# Reading an Antibody Interface, One Mutation at a Time

The target is an Asp23/Gls24 family envelope stress response protein from Bacillota: MPNKIISKDGTITITKDVIADIAGAATIECYGIVGMATQTLQDSLFQLIGTESLNKGISVKTKDDKISIDLYILVSYGTKISVVAQNIIENVRYKVEKLTGVGIEKINVIVQGVRTID

The starting binder is an antibody Fv, with its heavy chain (HC) and light chain (LC) each numbered sequentially: VH: QVQLVQSGAEVKKPGASVKVSCRASGYSVYDNGLSWVRQAPGQGLEWMGWIMDGFKATDYSQKLQGRVTMTTDTSTNTVYMELRTLQSDDTAVYYCARTYLEITEEGIAPYINVWGQGTTVTVSS VL: DVVMTQSPLSLPVTLGQPASISCRSSQSLEFGDFDNYLNWFQQGPGQSPRRLIYKSSDRASGVPDRFSGSGSGTDFTLKISRVEAEDVGVYYCMQNLQSPPTFGGGTKVEIK

Folding the sequences together gives this model.
Amino acid sequence: MPNKIISKDGTITITKDVIADIAGAATIECYGIVGMATQTLQDSLFQLIGTESLNKGISVKTKDDKISIDLYILVSYGTKISVVAQNIIENVRYKVEKLTGVGIEKINVIVQGVRTID
Amino acid sequence: QVQLVQSGAEVKKPGASVKVSCRASGYSVYDNGLSWVRQAPGQGLEWMGWIMDGFKATDYSQKLQGRVTMTTDTSTNTVYMELRTLQSDDTAVYYCARTYLEITEEGIAPYINVWGQGTTVTVSS
Amino acid sequence: DVVMTQSPLSLPVTLGQPASISCRSSQSLEFGDFDNYLNWFQQGPGQSPRRLIYKSSDRASGVPDRFSGSGSGTDFTLKISRVEAEDVGVYYCMQNLQSPPTFGGGTKVEIK
């Protein structure tokens, strides 16, 4: 059962991790998603993130009791990115808000790459 | 690491076309896109457009609408930018740059992070 | 199109001293959330641009921490805490909130 206490003073790390875990699970269940990806560009390549570490492809930011979530994803070839991205945003918002009671101000989808699904 | 290597300098007459290539290494142009940005002599930077072939998507500057086409050859990991109906004010250095997209509920924000070395295109009669 | 105005146009600096560059947009670059869609690039003499800052204050990978970005809405600042010789060149801001992305006119930083 999620607790919805969010703090800027450093006790929030566990709460941000919970939000990220929920967001990751909600993302990978959407149609057209291959998985989460790392957010770094100096590695020249994103890395597909295993299901045990989905939160490494997610950045949770807080400002004035508001939350912004950045999702770094890999999508499947042949999908319309606008449709895939909106479905992810809707599902992540629904699941995070339902399970934590915390309102999400914004969800951003960063597409790191495209893969074929065999 | 990520590198973008562009084709060599071009000299063209007004009315001609130019096709500049940008070969990527360290990543697949299928996975990430490319922007093209040009810089006239002694001037600032002007965005021309981006291509994201994995999504079959492009966005071209309206200023250049109808004159620019961007294509991808994934077998050589190369993006091409063709600018048609050249005029003297198209004289510039043309840069390709690695591009990724941020998609929000309200729009698409393209980001540019790694730049090619530039290709000088001179249009003179 | 969103107009980006930089000041100053030319900024002579002394090595080891701070420098500050201003960028103003004709429209707010804060849209739909608490991010600001403002980027900074540096173009050294005879070189291609390189990204310094994105989202107004996020430093790109490999960029020294003497570079910092700040500001919101329509007013943004790039600061160099202690100028080094390799910091010379032209600095450009760019907005990526509205298509087309647009650049400022540039600020030339040169050693006095």
């Amino acid at each position: 059962m999620p607790n919805k206490i969010i703090s800027k003073d450093g006790t929030i790390t566990i709460t941000k991790d919970v939000i990220a875990d929920i967001a990751g699970a909600a993302t990978i269940e959407c149609y057209g998603i291959v998985g989460m990806a790392t957010q770094t560009l100096q590695d020249s390549l994103f890395q597909l993130i295993g299901t045990e570490s989905l939160n490494k492809g997610i950045s949770v930011k807080t400002k004035d009791d508001k939350i912004s979530i950045d999702l770094y994803i890999l999508v499947s070839y042949g999908t319309k990115i606008s449709v895939v991205a909106q479905n992810i945003i809707e599902n992540v918002r629904y699941k995070v808000e339902k399970l934590t009671g915390v309102g999400i101000e914004k969800i951003n989808v960063i597409v790191q790459g495209v893969r074929t699904i065999d | 690491q990520v590198q973008l290597v562009q084709s060599g300098a071009e000299v063209k007459k007004p009315g001609a076309s130019v096709k500049v290539s940008c070969r990527a290494s360290g990543y697949s142009v299928y996975d990430n896109g490319l922007s093209w940005v040009r810089q006239a002599p002694g001037q600032g930077l002007e965005w021309m457009g981006w291509i994201m072939d994995g999504f079959k998507a492009t966005d071209y500057s309206q200023k250049l609408q109808g004159r620019v086409t961007m294509t991808t050859d994934t077998s050589t990991n190369t993006v091409y930018m063709e600018l048609r109906t050249l005029q003297s004010d198209d004289t510039a250095v043309y840069y390709c740059a690695r591009t990724y997209l941020e998609i929000t509920e309200e729009g698409i924000a393209p980001y540019i992070n790694v730049w090619g070395q530039g290709t000088t295109v001179t249009v003179s009669s | 199109d969103v107009v980006m105005t930089q000041s100053p146009l030319s900024l002579p600096v002394t090595l080891g001293q701070p420098a500050s560059i201003s960028c103003r947009s004709s429209q707010s670059l804060e849209f739909g959330d608490f991010d600001n869609y403002l980027n900074w690039f540096q173009q050294g003499p005879g070189q291609s641009p390189r990204r310094l800052i994105y989202k107004s204050s996020d430093r790109a990978s490999g960029v020294p921490d003497r570079f910092s970005g700040s500001g919101s809405g329509t007013d943004f600042t790039l600061k160099i805490s202690r100028v080094e010789a390799e910091d010379v060149g032209v600095y450009y801001c760019m907005q990526n909130l509205q298509s087309p992305p647009t650049f400022g006119g540039g600020t030339k930083v040169e050693i006095k």

Every structure and binding effect described here is computed from structure-based predictions; none has been measured.

## Where CDR-H3 and CDR-L1 meet the target

Does pairing HC I103V with LC D35G leave the binding affinity of the binder intact? No, predicted affinity drops sharply, and the baseline stays as it is. In the baseline, HC I103 in CDR-H3 nestles against target I81 and A85, on a helix, while its backbone hydrogen-bonds with the backbone of target V109. LC D35 in CDR-L1 forms a salt bridge with target K61 and a hydrogen bond with target N108. The mutant has no reliably modelled position for either new residue. Valine is smaller than isoleucine and glycine has no charge to offer, so both changes plausibly cost something, but the pair can't be separated.

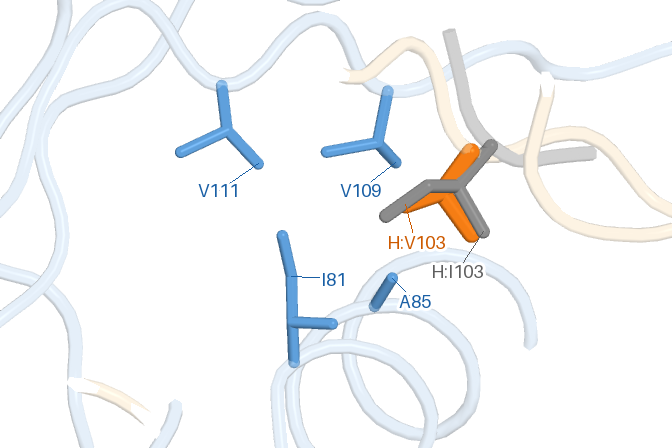
HC I103V near target I81, A85, V109 and V111, with the old side chain in gray, the new one in orange and the target's residues in blue. Dashes in these pictures mark polar contacts in a single prediction; the text counts only contacts that most of the models share.

## CDR-H1 and CDR-H2 beside target Y77

Does HC Y30I, combined with LC G32Y, hurt the binder's binding? No, predicted binding is essentially unchanged, so the baseline is kept. HC Y30 in CDR-H1 rests against target Y77 and V114, and I30 does the same. LC G32 in CDR-L1 has only slight contact with target E105 and K106, whereas Y32 lies firmly against both. Elsewhere, HC D31 loses its contact with target F46, and the backbone of HC G54 gains a hydrogen bond with that of target G78. Isoleucine is probably greasy enough to stand in for tyrosine here.

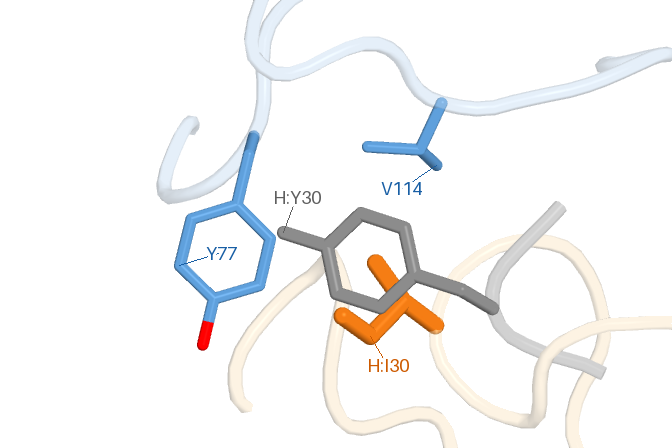
HC Y30I beside target Y77 and V114.

Is the double mutation HC G54P and HC R98K harmful or helpful? Neither, apparently: the mutant is predicted to be level with the baseline, which stays. HC G54 in CDR-H2 only grazes target Y77 and V114, while P54 makes fuller contact with Y77. HC R98 in CDR-H3 starts with a light touch on target L41 and S44, and K98 has no lasting contact. HC D31 gains a backbone hydrogen bond with target V114 but leaves F46, and HC F55 leaves V111. These modest gains and losses may simply offset one another.

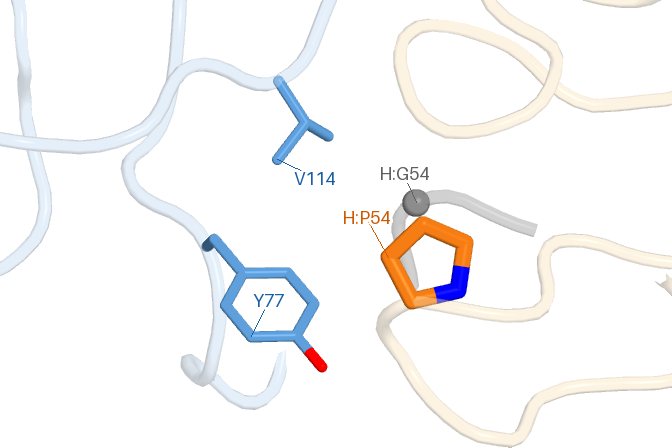
HC G54P beside target Y77 and V114.

## Along CDR-H3

My supervisor asked me to check this, so I would be grateful for your help: is the HC Y100R version a better binder than the baseline? No, they're predicted to be on par, and the mutation isn't carried forward. Y100 lies against target L41 and I110. R100 keeps I110, gives up L41, and uses its side chain to hydrogen-bond to the backbone of target Q42. Other contacts disappear, including the salt bridge between LC K55 and target D70. The new polar contact plausibly makes up for the lost aromatic one.

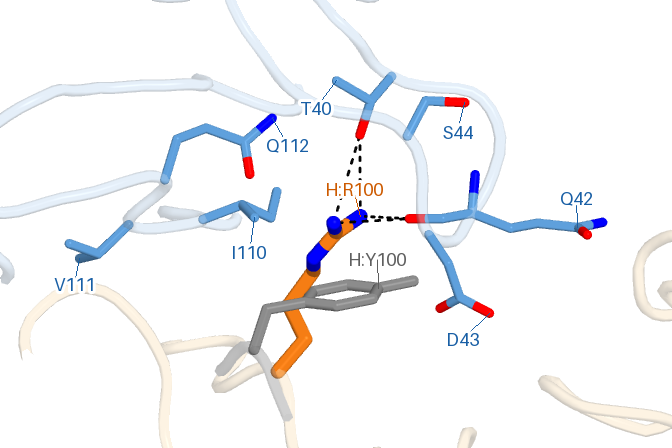
HC Y100R among target T40, Q42, D43, S44, I110, V111 and Q112.

Does the combination of HC G54W and HC I103L leave the predicted affinity intact? No, it falls steeply, and the baseline stands. G54 is a tiny residue lightly touching target Y77 and V114, and tryptophan is the largest replacement available. I103 again gives up its place against target I81 and A85, this time to a leucine of equal size but different shape. The model can't place either new side chain with confidence. Crowding at 54 is a reasonable suspicion, but the loss can't be assigned to one mutation.

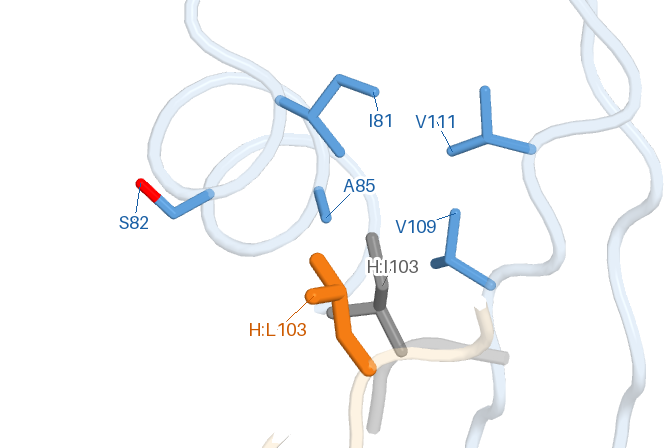
HC I103L near target I81, S82, A85, V109 and V111.

Does HC I103N, on its own, hurt the binder's binding? Yes, the prediction is a large loss, and the baseline is unchanged. With no second mutation to share the blame, this mutant isolates position 103. The baseline isoleucine offers a greasy side chain to target I81 and A85, and asparagine offers a polar one. No dependable set of contacts emerges for N103, which fits the inference that a polar group is poorly suited to this hydrophobic patch.

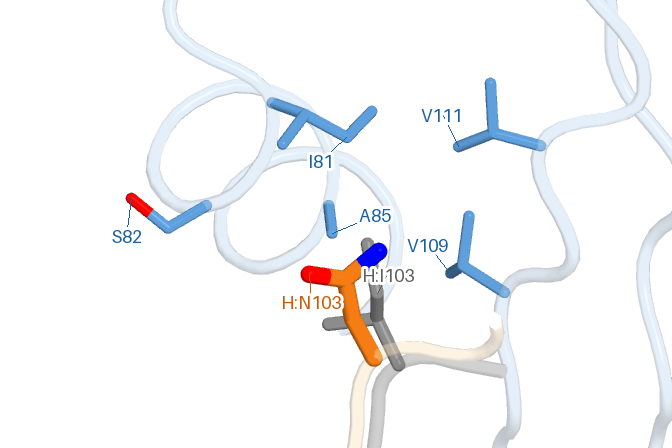
HC I103N near target I81, S82, A85, V109 and V111.

## CDR-L1 and the flanks of CDR-H3

Is it harmful or helpful to make HC Y30R and LC F34Y together? Harmful, apparently: binding is predicted to be worse, so the baseline remains. LC F34 in CDR-L1 sits against target K61, T62, K63, I67 and S68, a strand region rich in lysine. Tyrosine keeps the ring but adds a polar hydroxyl. On the heavy chain, R30 replaces an aromatic contact to target Y77 and V114 with a positive charge. Neither new residue is placed reliably, so the pair leaves open which change matters more.

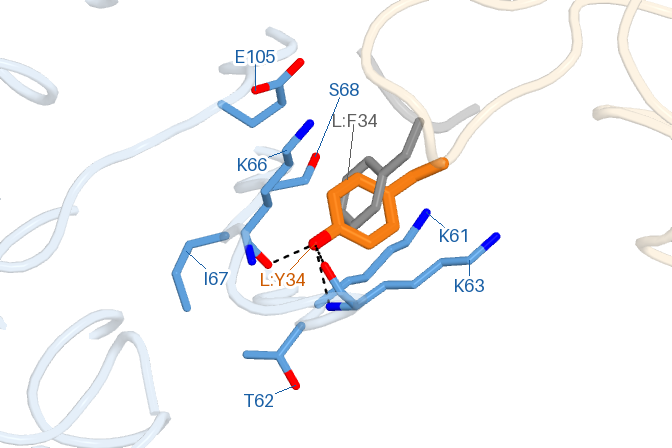
LC F34Y among target K61, T62, K63, K66, I67, S68 and E105.

Here is another one to check for my supervisor: is the LC F34Q version a better binder than the baseline? No, it's predicted to be a far poorer one, and F34 stays. This single mutation removes the aromatic ring that covers target K61, T62, K63, I67 and S68. Glutamine is polar and has no ring, and the model finds no trustworthy position for it. The likely reading is that this spot relies on a broad, greasy aromatic surface.

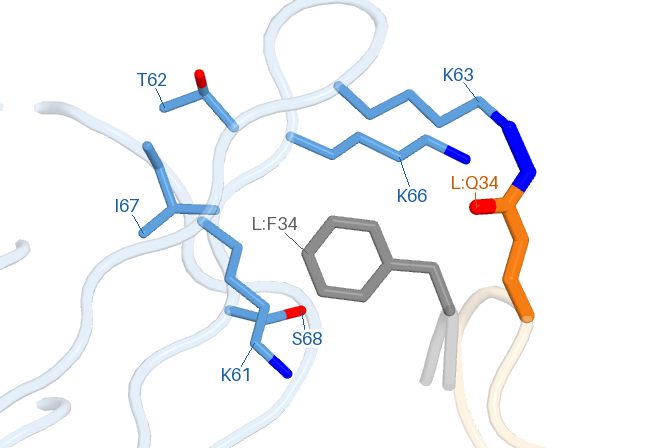
LC F34Q among target K61, T62, K63, K66, I67 and S68.

Does HC R98I leave the binding affinity intact? Yes, predicted affinity is about the same, though the baseline is still retained. R98 touches target L41 and S44 only lightly, and I98 keeps just a faint contact with S44. HC N113 gains a hydrogen bond to S44, while HC Y30 loses V114, HC D31 loses F46 and the side chain of HC N32 loses its hydrogen bond to the backbone of Q112. R98 had little direct contact to lose, which may be why the swap is tolerated.

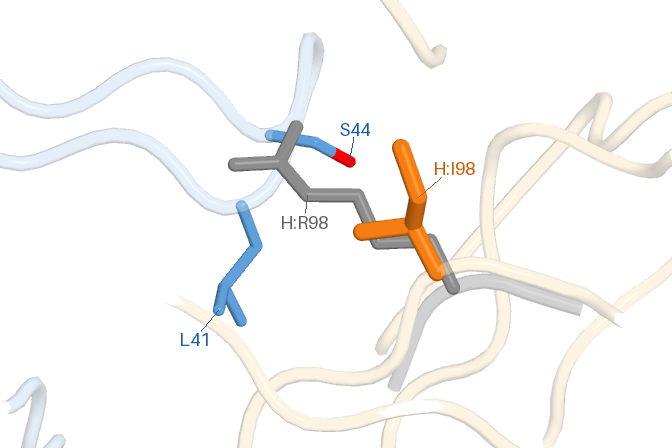
HC R98I near target L41 and S44.

Do HC E106K and LC F34Y together hurt the binder's binding? Yes, the predicted loss is large, and the baseline holds. HC E106 in CDR-H3 has no lasting contact with the target, so its reversal from negative to positive removes nothing visible. LC F34Y again alters the ring beside the target's lysines. Both new residues lack a dependable position. Extra positive charge may be unwelcome near such a basic surface, but this pair can't prove it.

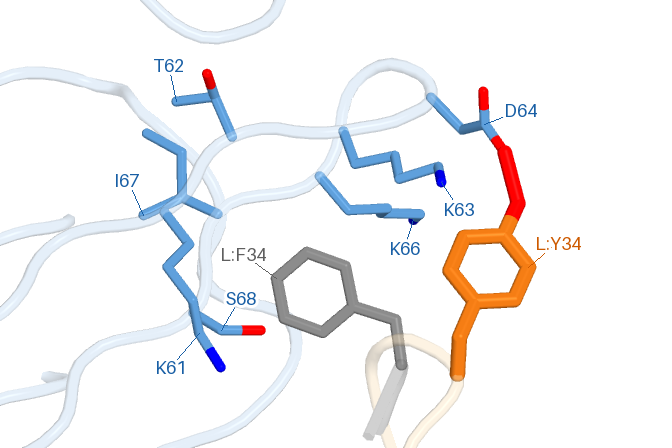
LC F34Y among target K61, T62, K63, D64, K66, I67 and S68.

Is the pair LC G32N and LC Y37V harmful or helpful? Harmful, apparently, and by a wide predicted margin; the baseline stays. Both residues are in CDR-L1, and both begin with only faint contacts: G32 with target E105 and K106, Y37 with target N108. Neither replacement has a settled position in the model. Valine does remove an aromatic ring and its hydroxyl, but such slight starting contacts don't explain so large a loss.

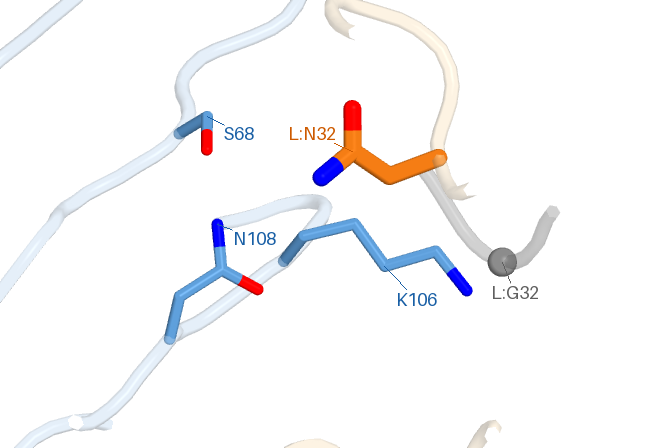
LC G32N near target S68, K106 and N108.

## Around the heavy-chain loops

One more for my supervisor: is the HC T104N version a better binder than the baseline? Yes, it's predicted to be the better binder, and N104 becomes part of the new baseline. T104 in CDR-H3 lies against target N108, with its backbone hydrogen-bonded to target Q86. N104 lies against target K106 instead, and the Q86 bond is absent from this model. HC E102 also loses its hydrogen bond to N108, and HC D31 its contact with F46. On paper that is a net loss of contacts, so they don't explain the gain.

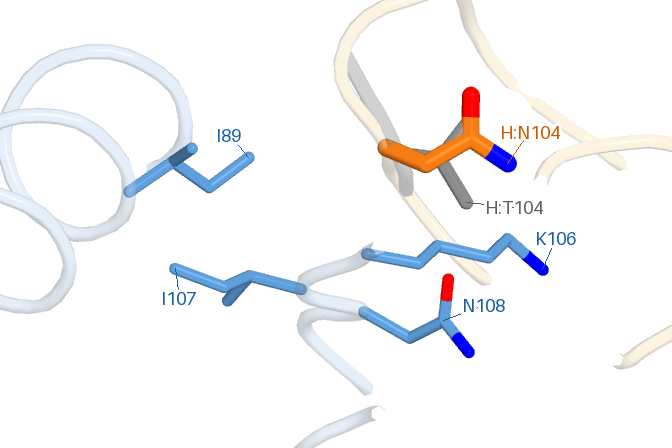
HC T104N near target I89, K106, I107 and N108.

Does combining HC Y30D with HC G54A leave the predicted affinity intact? No, affinity actually increases, and both mutations join the baseline. D30 still touches target Y77 and now hydrogen-bonds to it, though it gives up Y30's contact with V114. A54 turns G54's faint contacts into firmer ones with Y77 and V114. HC D31 also regains target F46. A small methyl group and a new polar contact both plausibly suit this area, but the credit belongs to the pair.

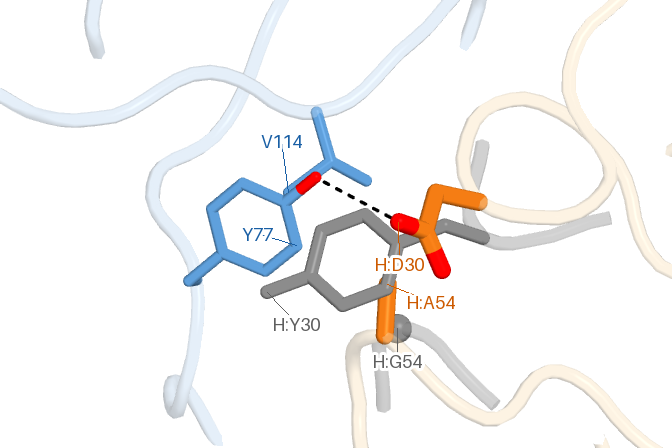
HC G54A and HC Y30D beside target Y77 and V114.

Does HC I103R, made with LC Y54H, hurt the binder's binding? Yes, severely, according to the prediction, and the baseline is untouched. Arginine brings length and positive charge to the place where I103 meets target I81 and A85. LC Y54, a framework residue, only brushes target Q42 to begin with. Neither replacement is modelled with confidence. A charged side chain against a greasy patch is a plausible culprit, although Y54H could contribute.

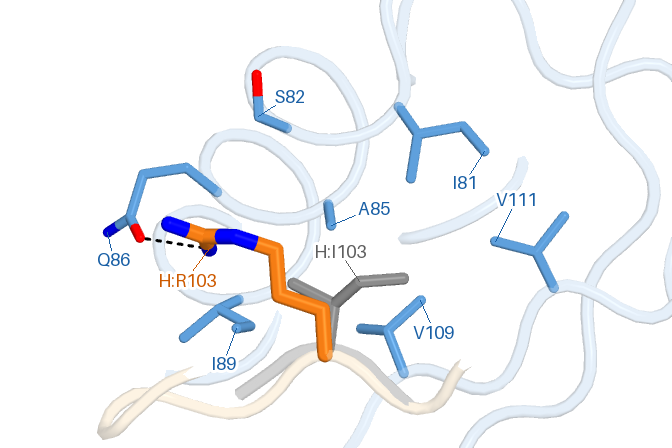
HC I103R near target I81, S82, A85, Q86, I89, V109 and V111.

Is HC R98Q harmful or helpful? Harmful, apparently: binding is predicted to be worse, and R98 remains in the baseline. In this baseline R98 lightly touches target Q42 and D43, while Q98 shifts to a slight contact with S44. LC Y54 even gains a contact with target L41. Lost positive charge is a tempting explanation, but R98I also lost it without a predicted penalty in the earlier baseline. The contacts leave this result unexplained.

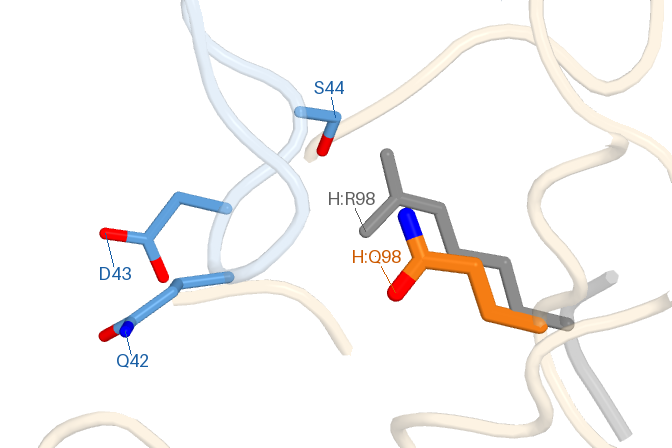
HC R98Q near target Q42, D43 and S44.

And a check on CDR-H1 and CDR-H2 for my supervisor: is the version with HC S28I and HC F55L a better binder than the baseline? Yes, it's predicted to be better, and both mutations are carried forward. Position 28 has no lasting target contact before or after. F55 lies against target V75, I81, V111 and V114, and L55 keeps all but V111. Leucine is smaller yet still greasy, which probably suits this hydrophobic patch, but the contacts alone don't account for the improvement.

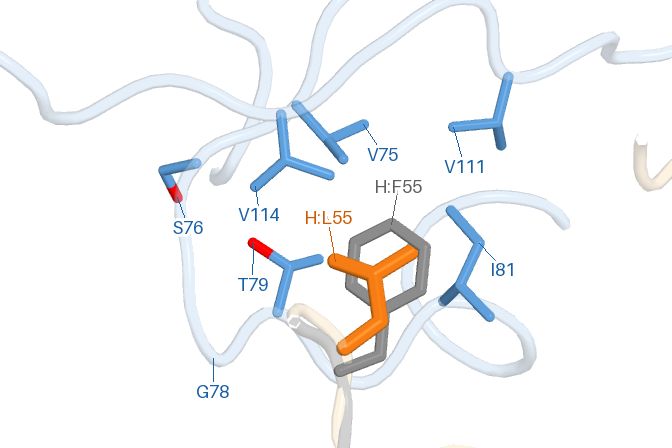
HC F55L among target V75, S76, G78, T79, I81, V111 and V114.

## The finished design

The overall best is the last baseline, carrying HC S28I, Y30D, G54A, F55L and T104N, and it is predicted to bind far better than the starting design: VH: QVQLVQSGAEVKKPGASVKVSCRASGYIVDDNGLSWVRQAPGQGLEWMGWIMDALKATDYSQKLQGRVTMTTDTSTNTVYMELRTLQSDDTAVYYCARTYLEINEEGIAPYINVWGQGTTVTVSS VL: DVVMTQSPLSLPVTLGQPASISCRSSQSLEFGDFDNYLNWFQQGPGQSPRRLIYKSSDRASGVPDRFSGSGSGTDFTLKISRVEAEDVGVYYCMQNLQSPPTFGGGTKVEIK

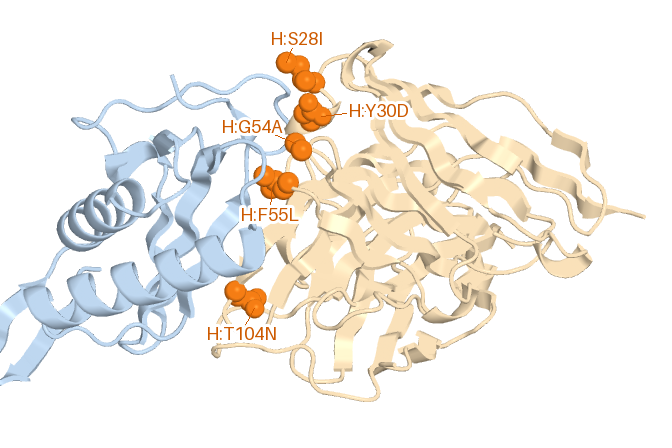
The whole final complex, with the target in pale blue, the binder in pale orange and the side chains that differ from the start as orange spheres.

## What this target wants from a binder

The predictions favor a greasy anchor at HC 103, against the target's I81 and A85 helix. Isoleucine is the residue to keep: asparagine alone is predicted to be far worse, as are valine, leucine and arginine, each tested with a partner. At HC 55, leucine retains most of the hydrophobic contact, though its benefit is tied to S28I.

LC 34 wants phenylalanine against the lysine-rich strands. Glutamine fails alone in the predictions, and tyrosine fares badly in both of its pairings.

Near target Y77, the favored combination is aspartate at HC 30 with small alanine at HC 54. Tryptophan at 54 and arginine at 30 look risky, though both were tested only in pairs. Asparagine at HC 104 is favored on its own, for reasons the contacts don't show.

Acidic side chains also suit the target's basic residues. In the final model HC D31 pairs with R115, HC E105 with R93, LC D33 with K66 and LC D35 with K106. None was tested alone, so keeping them is a sensible inference, not a demonstrated rule.

Other positions look more forgiving. HC 100 accepts arginine without predicted loss, and HC 98 accepts isoleucine in the starting context, but glutamine there is best avoided in the later one.